# A nanobody against GDP-mannose 4,6 dehydratase

The target is GDP-mannose 4,6 dehydratase from Pseudomonadota.

Target sequence: MRVLVTGGAGFIGSALVRHLIRDKGDTVLTVDKLTYAGSLRSLRDIAGRPEHTFVLADICDRCAMDNIFASFRPDKVVHLAAESHVDRSISDAEDFMRTNVMGTYSLLEAARTYYDNLSRHDQERFRFLHAISRS

Starting nanobody, numbered sequentially: QVQLVETGGGLVQAGGSLRLSCAASGNTSGIILTGWFRQAPGKQRELVAAITSDGLTYYADSVKGRFTISRDNTKGSVYLQMNSLKPEDTAVYYCAAFKVSSSGRLPKYWGRGTQVTVSS

Structure prediction before any mutation:
């Protein structure tokens, strides 16, 4: 399976990426902005694997996301919320909320455009998963 | 499969307030984001405010501090409280819902819109 993971360089995201590659045998493209809990160190043990590609990008960047969808052609999207919940400044909290909400909107628009242009067969296999923190 | 109905629009003087309501009916499970968009005559439709299913909110810079988006989790209704209205806020306001279905589809639903007119 070809799996696009957003937020995959964080603590929870990197564990998922390892699982998909090692246990499921998937091809994974990880997109992360690396602003809070994200670190390329969290992916160090799979960095050389041909099944894994990392792209430093902001999911709010629609052009970048459209290019990723067109080139990678995922069968599944796993959208992870930002993992950091650090009490810093008000501006950090506002940026976190903006990134999560605007990123989700941007990603959904890009994914829907991609989905609508897939063959009927590929549409039937396509999945979008949103990992939501329970409140 | 989802129907959205906006209410609460109208004519108001500058500095006034309005509260928009977006009522959703039909198969509403799987909606992960609801937003308010607006379109003034001759302009492109723009996102004004949005709320995720887990309660995170976003506001456009032009409305930040004046508008508040909220959700009634029991009814699934989404509201836009608009305070300190300006003539520049005059537009048709649309509610939109973004759903992820169990089949992997990503449908987007729009309401018919409600007119907001702010006079000086």
């Amino acid at each position: 399976m070809r799996v696009l993971v957003t937020g995959g360089a964080g603590f929870i995201g990197s564990a998922l990426v390892r699982h998909l590659i090692r246990d499921k045998g998937d091809t994974v493209l990880t997109v992360d902005k690396l602003t809070y809990a994200g670190s390329l160190r969290s992916l160090r043990d799979i960095a050389g694997r041909p099944e894994h590609t990392f792209v430093l990008a902001d999911i709010c960047d629609r052009c970048a996301m459209d290019n990723i969808f067109a080139s990678f052609r995922p069968d599944k999207v796993v959208h992870l919320a930002a993992e950091s919940h650090v009490d810093r400044s008000i501006s950090d909290a506002e940026d976190f909320m903006r990134t999560n909400v605007m990123g989700t909107y941007s990603l959904l628009e890009a994914a829907r455009t991609y989905y609508d242009n897939l063959s009927r067969h590929d549409q039937e296999r396509f999945r979008f998963l949103h990992a939501i923190s329970r409140s | 499969q989802v129907q959205l109905v906006e209410t609460g629009g109208g004519l108001v003087q500058a500095g006034g307030s309005l509260r928009l309501s977006c009522a959703a009916s039909g198969n509403t499970s799987g909606i992960i984001l609801t937003g308010w968009f607006r379109q003034a005559p001759g302009k492109q439709r723009e996102l004004v405010a949005a709320i995720t299913s887990d309660g995170l909110t976003y506001y456009a810079d032009s409305v930040k501090g004046r508008f508040t988006i909220s959700r009634d989790n029991t009814k699934g209704s989404v509201y836009l409280q608009m305070n300190s209205l300006k003539p520049e806020d005059t537009a048709v306001y649309y509610c939109a819902a973004f759903k992820v279905s169990s089949s992997g589809r990503l449908p987007k639903y729009w309401g018919r819109g409600t007119q907001v007119t702010v006079s000086s």

All structures and binding changes described here are computed predictions, unconfirmed by measurement.

## Mutant 1

Changing binder leucine 33 to threonine, tyrosine 58 to valine and arginine 105 to asparagine produces much looser predicted binding. No reliable pose emerges. Originally, Leu33 in CDR1 rests on target Thr104 and Tyr105, Tyr58 in CDR2 covers target Arg98, Val101 and Met102, and Arg105 in CDR3 meets target Tyr115. All three side chains shrink, plausibly costing surface coverage.

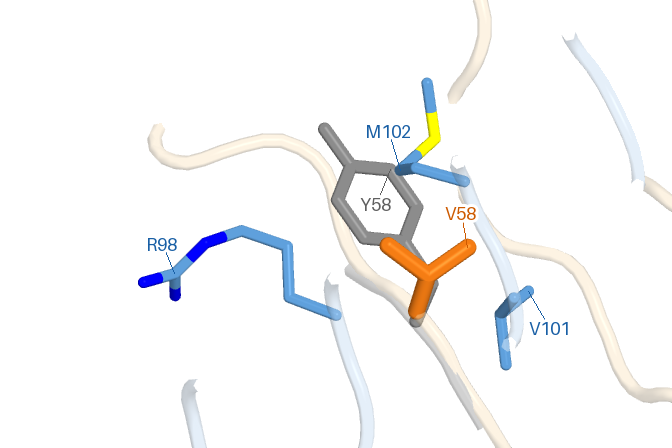
Tyrosine 58 to valine, laid onto the earlier pose beside target Arg98, Val101 and Met102, with the old side chain gray, the new one orange and target residues blue. Dashes in these pictures mark polar contacts in a single prediction; the description keeps to bonds found in a majority of the models.

## Mutant 2

With leucine 56 to alanine and tyrosine 59 to valine, the modelled grip tightens. In CDR2, Ala56 gives up leucine's contact with target Asn100 and only grazes Met97 and Val101. Val59 makes a backbone hydrogen bond to target Arg98, whereas tyrosine had no stable contact. Smaller side chains may let this segment settle against the target helix. This mutant becomes the parent sequence.

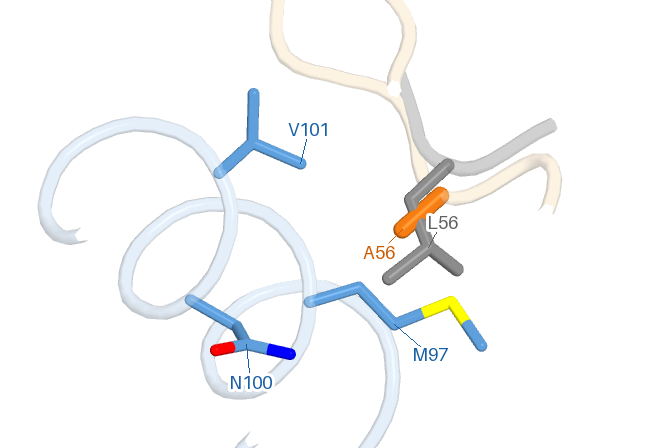
Leucine 56 to alanine, with target Met97, Asn100 and Val101.

## Mutant 3

Looking at leucine 33 to valine, valine 59 to asparagine and arginine 105 to leucine, the predicted verdict is strongly unfavorable. The complex cannot be modelled with confidence. Shortening binder residue 33 may weaken its contact with target Thr104 and Tyr105, but the other replacements, at residues facing target Arg98 and Tyr115, could also be responsible.

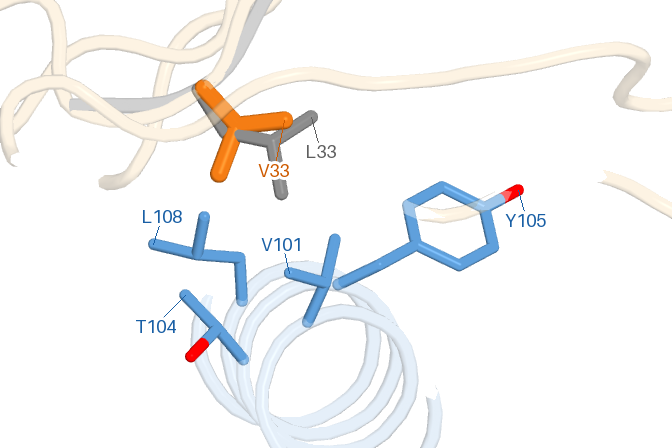
Leucine 33 to valine, laid onto the earlier pose near target Val101, Thr104, Tyr105 and Leu108.

## Mutant 4

Threonine 57 to isoleucine, proline 107 to glutamine and lysine 108 to arginine add up to a large predicted setback, with no dependable pose. In the parent sequence, Thr57 and Pro107 only brush the target, while Lys108 forms a salt bridge with target Glu109. Arginine keeps that charge, and losing proline may loosen CDR3, but the contacts do not identify a cause.

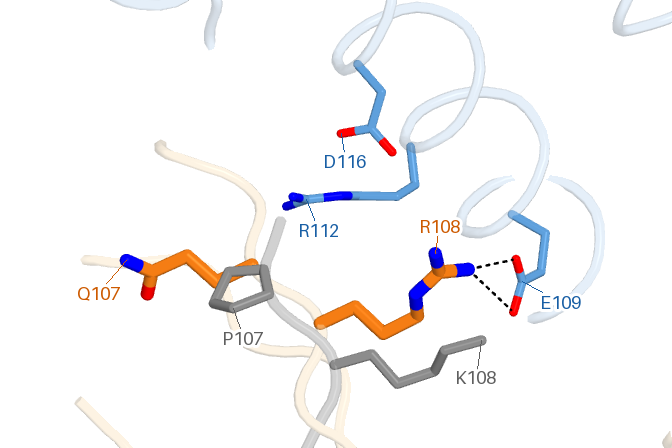
Lysine 108 to arginine and proline 107 to glutamine, with target Glu109, Arg112 and Asp116.

## Mutant 5

Phenylalanine 98 to isoleucine, compared with the parent sequence, produces far looser predicted binding. This CDR3 ring lies against target Tyr105 and Arg112, and its replacement alone leaves the pose unresolved. Since isoleucine is also hydrophobic, the site probably needs the reach and flat face of an aromatic ring.

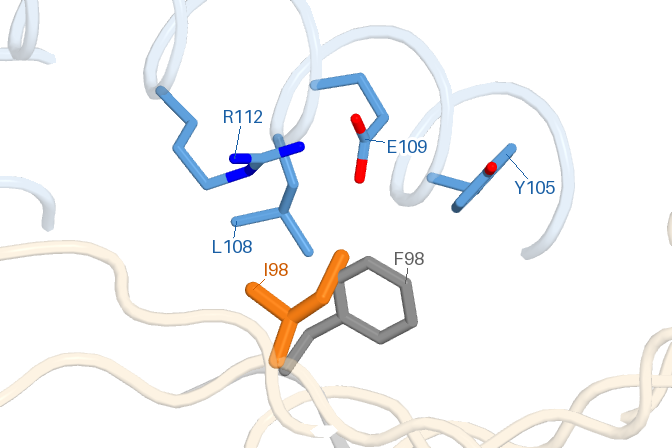
Phenylalanine 98 to isoleucine, with target Tyr105, Leu108, Glu109 and Arg112.

## Mutant 6

With tyrosine 58 to histidine, valine 59 to phenylalanine and leucine 106 to glutamate, the computed grip loosens sharply. The model finds no convincing pose. Binder Leu106 in CDR3 normally sits against target Ala111, Arg112 and Phe128, a largely nonpolar pocket where burying a carboxylate should be costly. The CDR2 replacements beside target Arg98 may add to the loss.

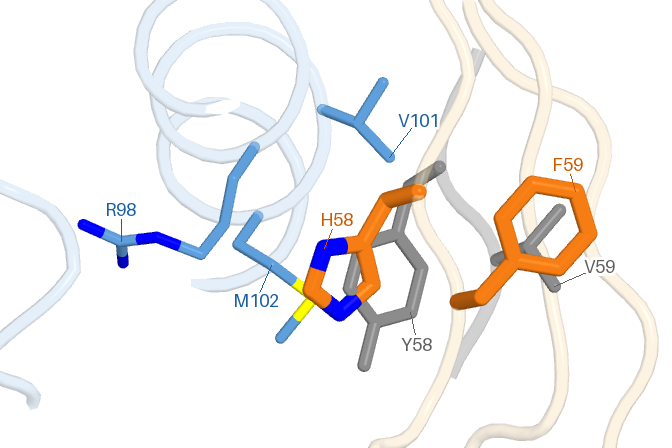
Tyrosine 58 to histidine and valine 59 to phenylalanine, with target Arg98, Val101 and Met102.

## Mutant 7

For serine 53 to tryptophan, the predicted verdict is unfavorable. This CDR2 serine just reaches target His130 and Ile132. Tryptophan leans on His130, and binder Phe98 gains contact with target Glu109. Those additions do not explain the decline, although the bulky indole may be hard to accommodate.

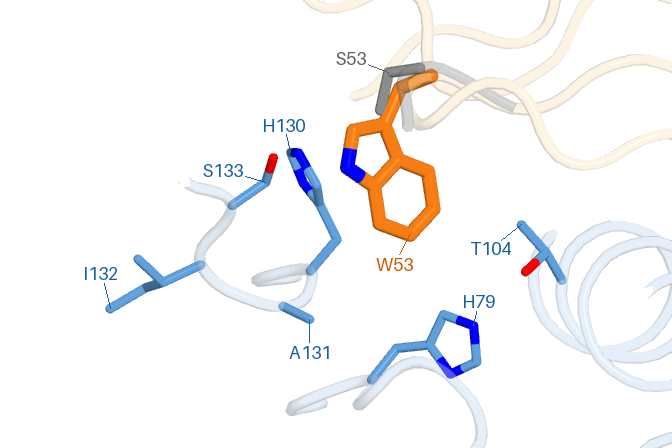
Serine 53 to tryptophan, with target residues including His130 and Ile132.

## Mutant 8

In sum, leucine 33 to valine, aspartate 54 to threonine and lysine 108 to arginine are a major predicted setback. Binder Val33 touches target Leu108 instead of Thr104 and Tyr105. Thr54 stays on target Ile132 but loses aspartate's backbone hydrogen bond to Arg134. Binder Arg108 preserves the salt bridge to target Glu109, so the visible losses lie at the other two positions.

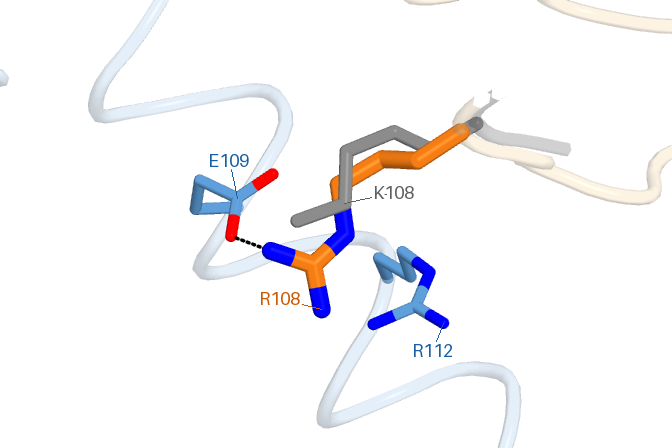
Lysine 108 to arginine, with target Glu109 and Arg112.

## Mutant 9

Aspartate 54 to valine with tyrosine 58 to isoleucine produces much looser computed binding. Binder residue 54 again loses its hydrogen bond to target Arg134. Ile58 touches the same target residues as tyrosine, but framework Asp61 loses its salt bridge to target Arg98. Binder Phe98 gains contact with target Glu109, which apparently cannot offset these polar losses.

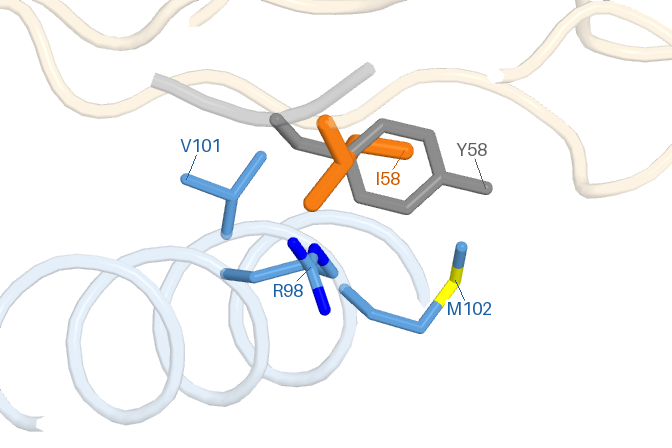
Tyrosine 58 to isoleucine, with target Arg98, Val101 and Met102.

## Mutant 10

With threonine 52 to asparagine and valine 59 to leucine, the predicted grip loosens. Both CDR2 residues keep their partners: Asn52 touches target Val101, and Leu59 retains the backbone bond to target Arg98. The contacts leave the result unexplained, though a polar amide may be a poor neighbor for Val101.

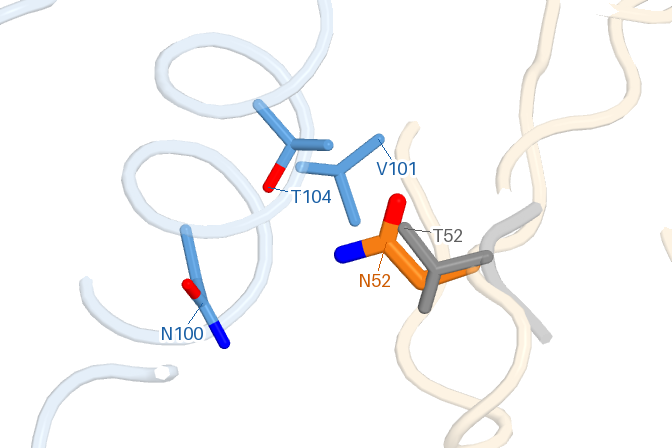
Threonine 52 to asparagine, with target Asn100, Val101 and Thr104.

## Mutant 11

Looking at threonine 52 to valine, phenylalanine 98 to tyrosine and leucine 106 to phenylalanine, the computed verdict is favorable. Val52 offers target Val101 a fully nonpolar partner. Tyr98 keeps a ring on target Tyr105, trades contact with Arg112 for Leu108 and Glu109, and hydrogen bonds to Glu109.

Binder Phe106 retains leucine's contacts and reaches the target's aromatic Tyr115 and Phe126. Nearby, binder Gly104 gains a backbone-to-backbone hydrogen bond with target strand residue Phe128, while binder Arg105 leaves Tyr115. No single replacement can take the credit, and all three pass into the parent sequence.

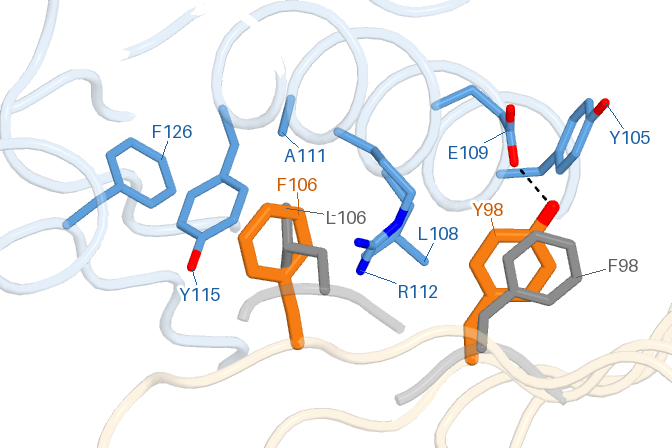
Leucine 106 to phenylalanine and phenylalanine 98 to tyrosine, with target residues including Tyr105, Glu109, Tyr115 and Phe126.

## Mutant 12

Tyrosine 98 to arginine, valine 100 to asparagine and proline 107 to isoleucine amount to a severe predicted setback. No trustworthy pose remains. These CDR3 replacements remove the ring from target Tyr105, make a nonpolar partner of target Phe128 polar, and release proline's backbone constraint. Any of them could contribute.

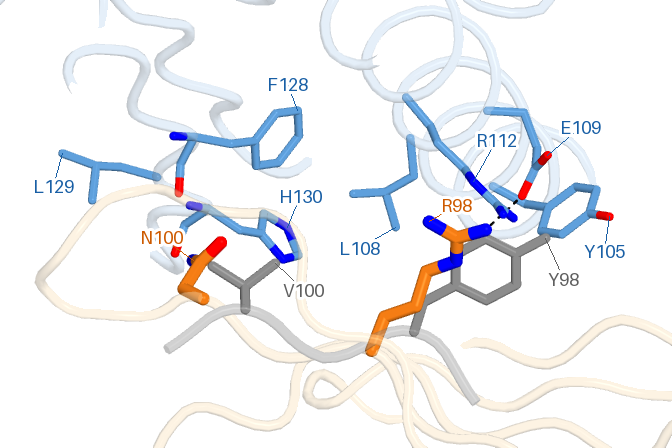
Tyrosine 98 to arginine and valine 100 to asparagine, with target residues including Tyr105, Glu109 and Phe128.

## Mutant 13

Valine 52 to leucine, compared with the parent sequence, produces tighter predicted binding. Valine touches only target Val101, whereas leucine also reaches Asn100 and Thr104. Because this replacement stands alone, the gain belongs to position 52, probably through fuller coverage of the helix surface. Leu52 joins the parent sequence.

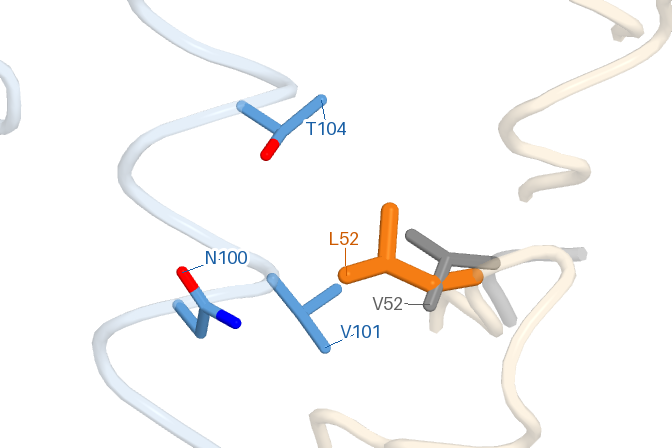
Valine 52 to leucine, with target Asn100, Val101 and Thr104.

## Mutant 14

With isoleucine 32 to histidine, leucine 52 to alanine and phenylalanine 106 to leucine, the modelled grip loosens greatly. In CDR1, His32 gains a hydrogen bond to target His130 but loses contact with Leu108. Ala52 hardly reaches target Val101. Leu106 loses target Tyr115 and Phe126, and the backbone bond from binder Gly104 disappears. One new polar contact seems poor compensation for so much lost packing.

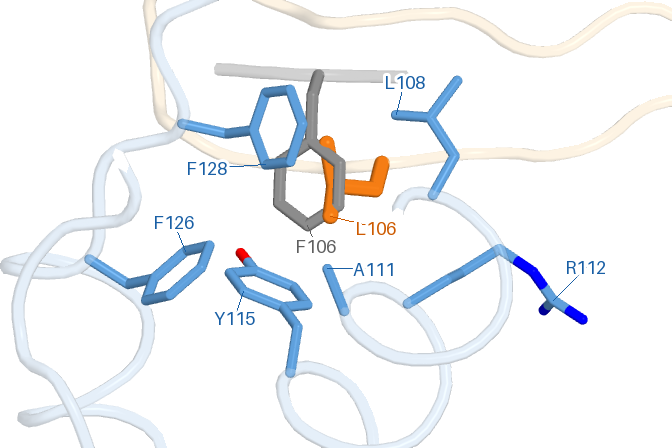
Phenylalanine 106 to leucine, with target residues including Ala111, Tyr115, Phe126 and Phe128.

## Mutant 15

For tyrosine 58 to arginine, tyrosine 98 to phenylalanine and phenylalanine 106 to isoleucine, the predicted verdict is strongly unfavorable. Binder Arg58 hydrogen bonds to the backbone of target Glu94 but brings positive charge close to target Arg98. Binder Phe98 cannot hydrogen bond to target Glu109, and Ile106 falls short of target Tyr115 and Phe126. The backbone bonds from binder Val59 and Gly104 also vanish, so several causes are plausible.

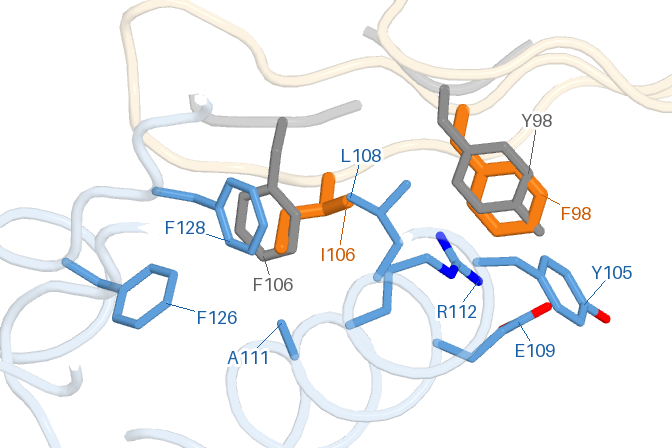
Phenylalanine 106 to isoleucine and tyrosine 98 to phenylalanine, with target residues including Tyr105, Glu109, Phe126 and Phe128.

## Mutant 16

Taken together, isoleucine 32 to valine and serine 103 to lysine are a roughly neutral predicted change. Val32 keeps target His130 but loses Leu108, while binder Val100 gains His130 and binder Arg105 bonds to the backbone of target Phe126. Lys103 preserves the hydrogen bond to target Arg127, which uses the binder's backbone and so may tolerate different side chains. The parent sequence is kept.

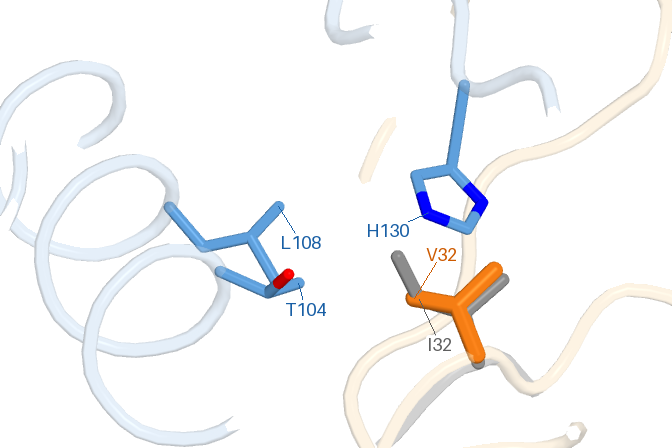
Isoleucine 32 to valine, with target Thr104, Leu108 and His130.

## Mutant 17

Tyrosine 58 to serine, arginine 105 to lysine and proline 107 to leucine produce far looser predicted binding. Ser58 keeps tyrosine's neighbors with much less surface, and binder Val59 loses its bond to target Arg98. Binder Arg105 hydrogen bonds to the backbone of target Gln123 and Glu124, but lysine finds no lasting contact, suggesting that charge alone is insufficient. Leu107, like proline, only skims target Arg112.

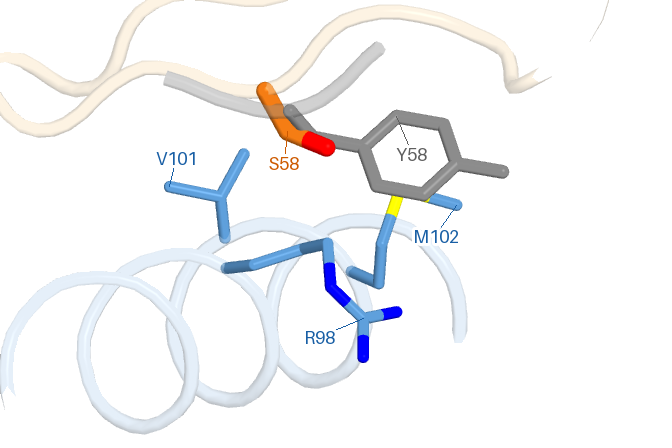
Tyrosine 58 to serine, with target Arg98, Val101 and Met102.

## Mutant 18

With isoleucine 32 to leucine and tyrosine 58 to phenylalanine, the predicted grip is about unchanged. Leu32 stays on target His130 and exchanges Leu108 for Thr104. Phe58 covers target Arg98, Val101 and Met102 as tyrosine does, suggesting that the ring matters more than its hydroxyl. The parent sequence stands.

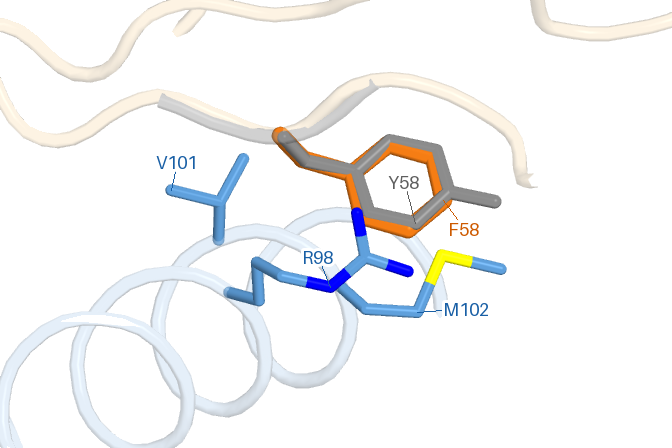
Tyrosine 58 to phenylalanine, with target Arg98, Val101 and Met102.

## The final design

The best design is mutant 13, predicted to bind far better than the starting nanobody. It carries threonine 52 to leucine, leucine 56 to alanine, tyrosine 59 to valine, phenylalanine 98 to tyrosine and leucine 106 to phenylalanine.

Final sequence: QVQLVETGGGLVQAGGSLRLSCAASGNTSGIILTGWFRQAPGKQRELVAAILSDGATYVADSVKGRFTISRDNTKGSVYLQMNSLKPEDTAVYYCAAYKVSSSGRFPKYWGRGTQVTVSS

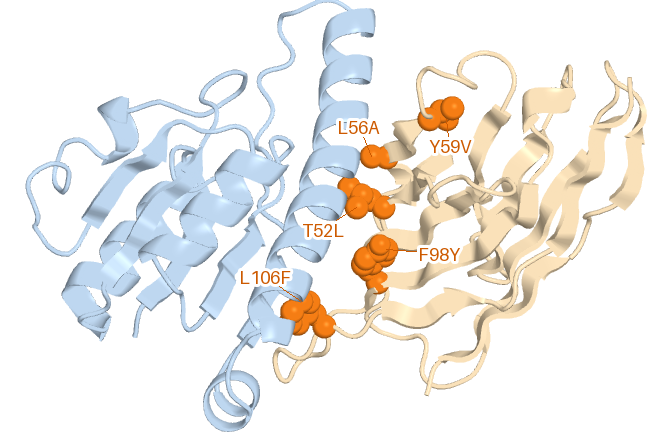
The whole final complex, with the target pale blue, the binder pale orange and side chains that differ from the start as orange spheres.

## What this target wants from a binder

The predictions favor broad nonpolar and aromatic coverage of the target's helical surface from Met97 to Tyr115, extending onto the strand around Phe128. Single replacements give the firmest evidence: leucine at binder position 52 against target Asn100, Val101 and Thr104, and an aromatic ring at binder position 98 against target Tyr105.

Combined replacements suggest tyrosine at binder position 98 to reach target Glu109, phenylalanine at 106 to fill the pocket bounded by target Tyr115, Phe126 and Phe128, and tyrosine or phenylalanine at 58. They also favor compact residues at 56 and 59, while 32 tolerates other aliphatic side chains. Binder Leu33, Phe37 and Leu47 surround target Tyr105, and salt bridges join binder Asp61 to target Arg98 and binder Lys108 to target Glu109.

The predictions argue against tryptophan at binder position 53, nonaromatic residues at 98, and small or polar residues at the main nonpolar contacts. Every mutant that replaces Leu33, Asp54, Arg105, Pro107 or Lys108 fares much worse, though always alongside other replacements, so keeping them is the cautious choice.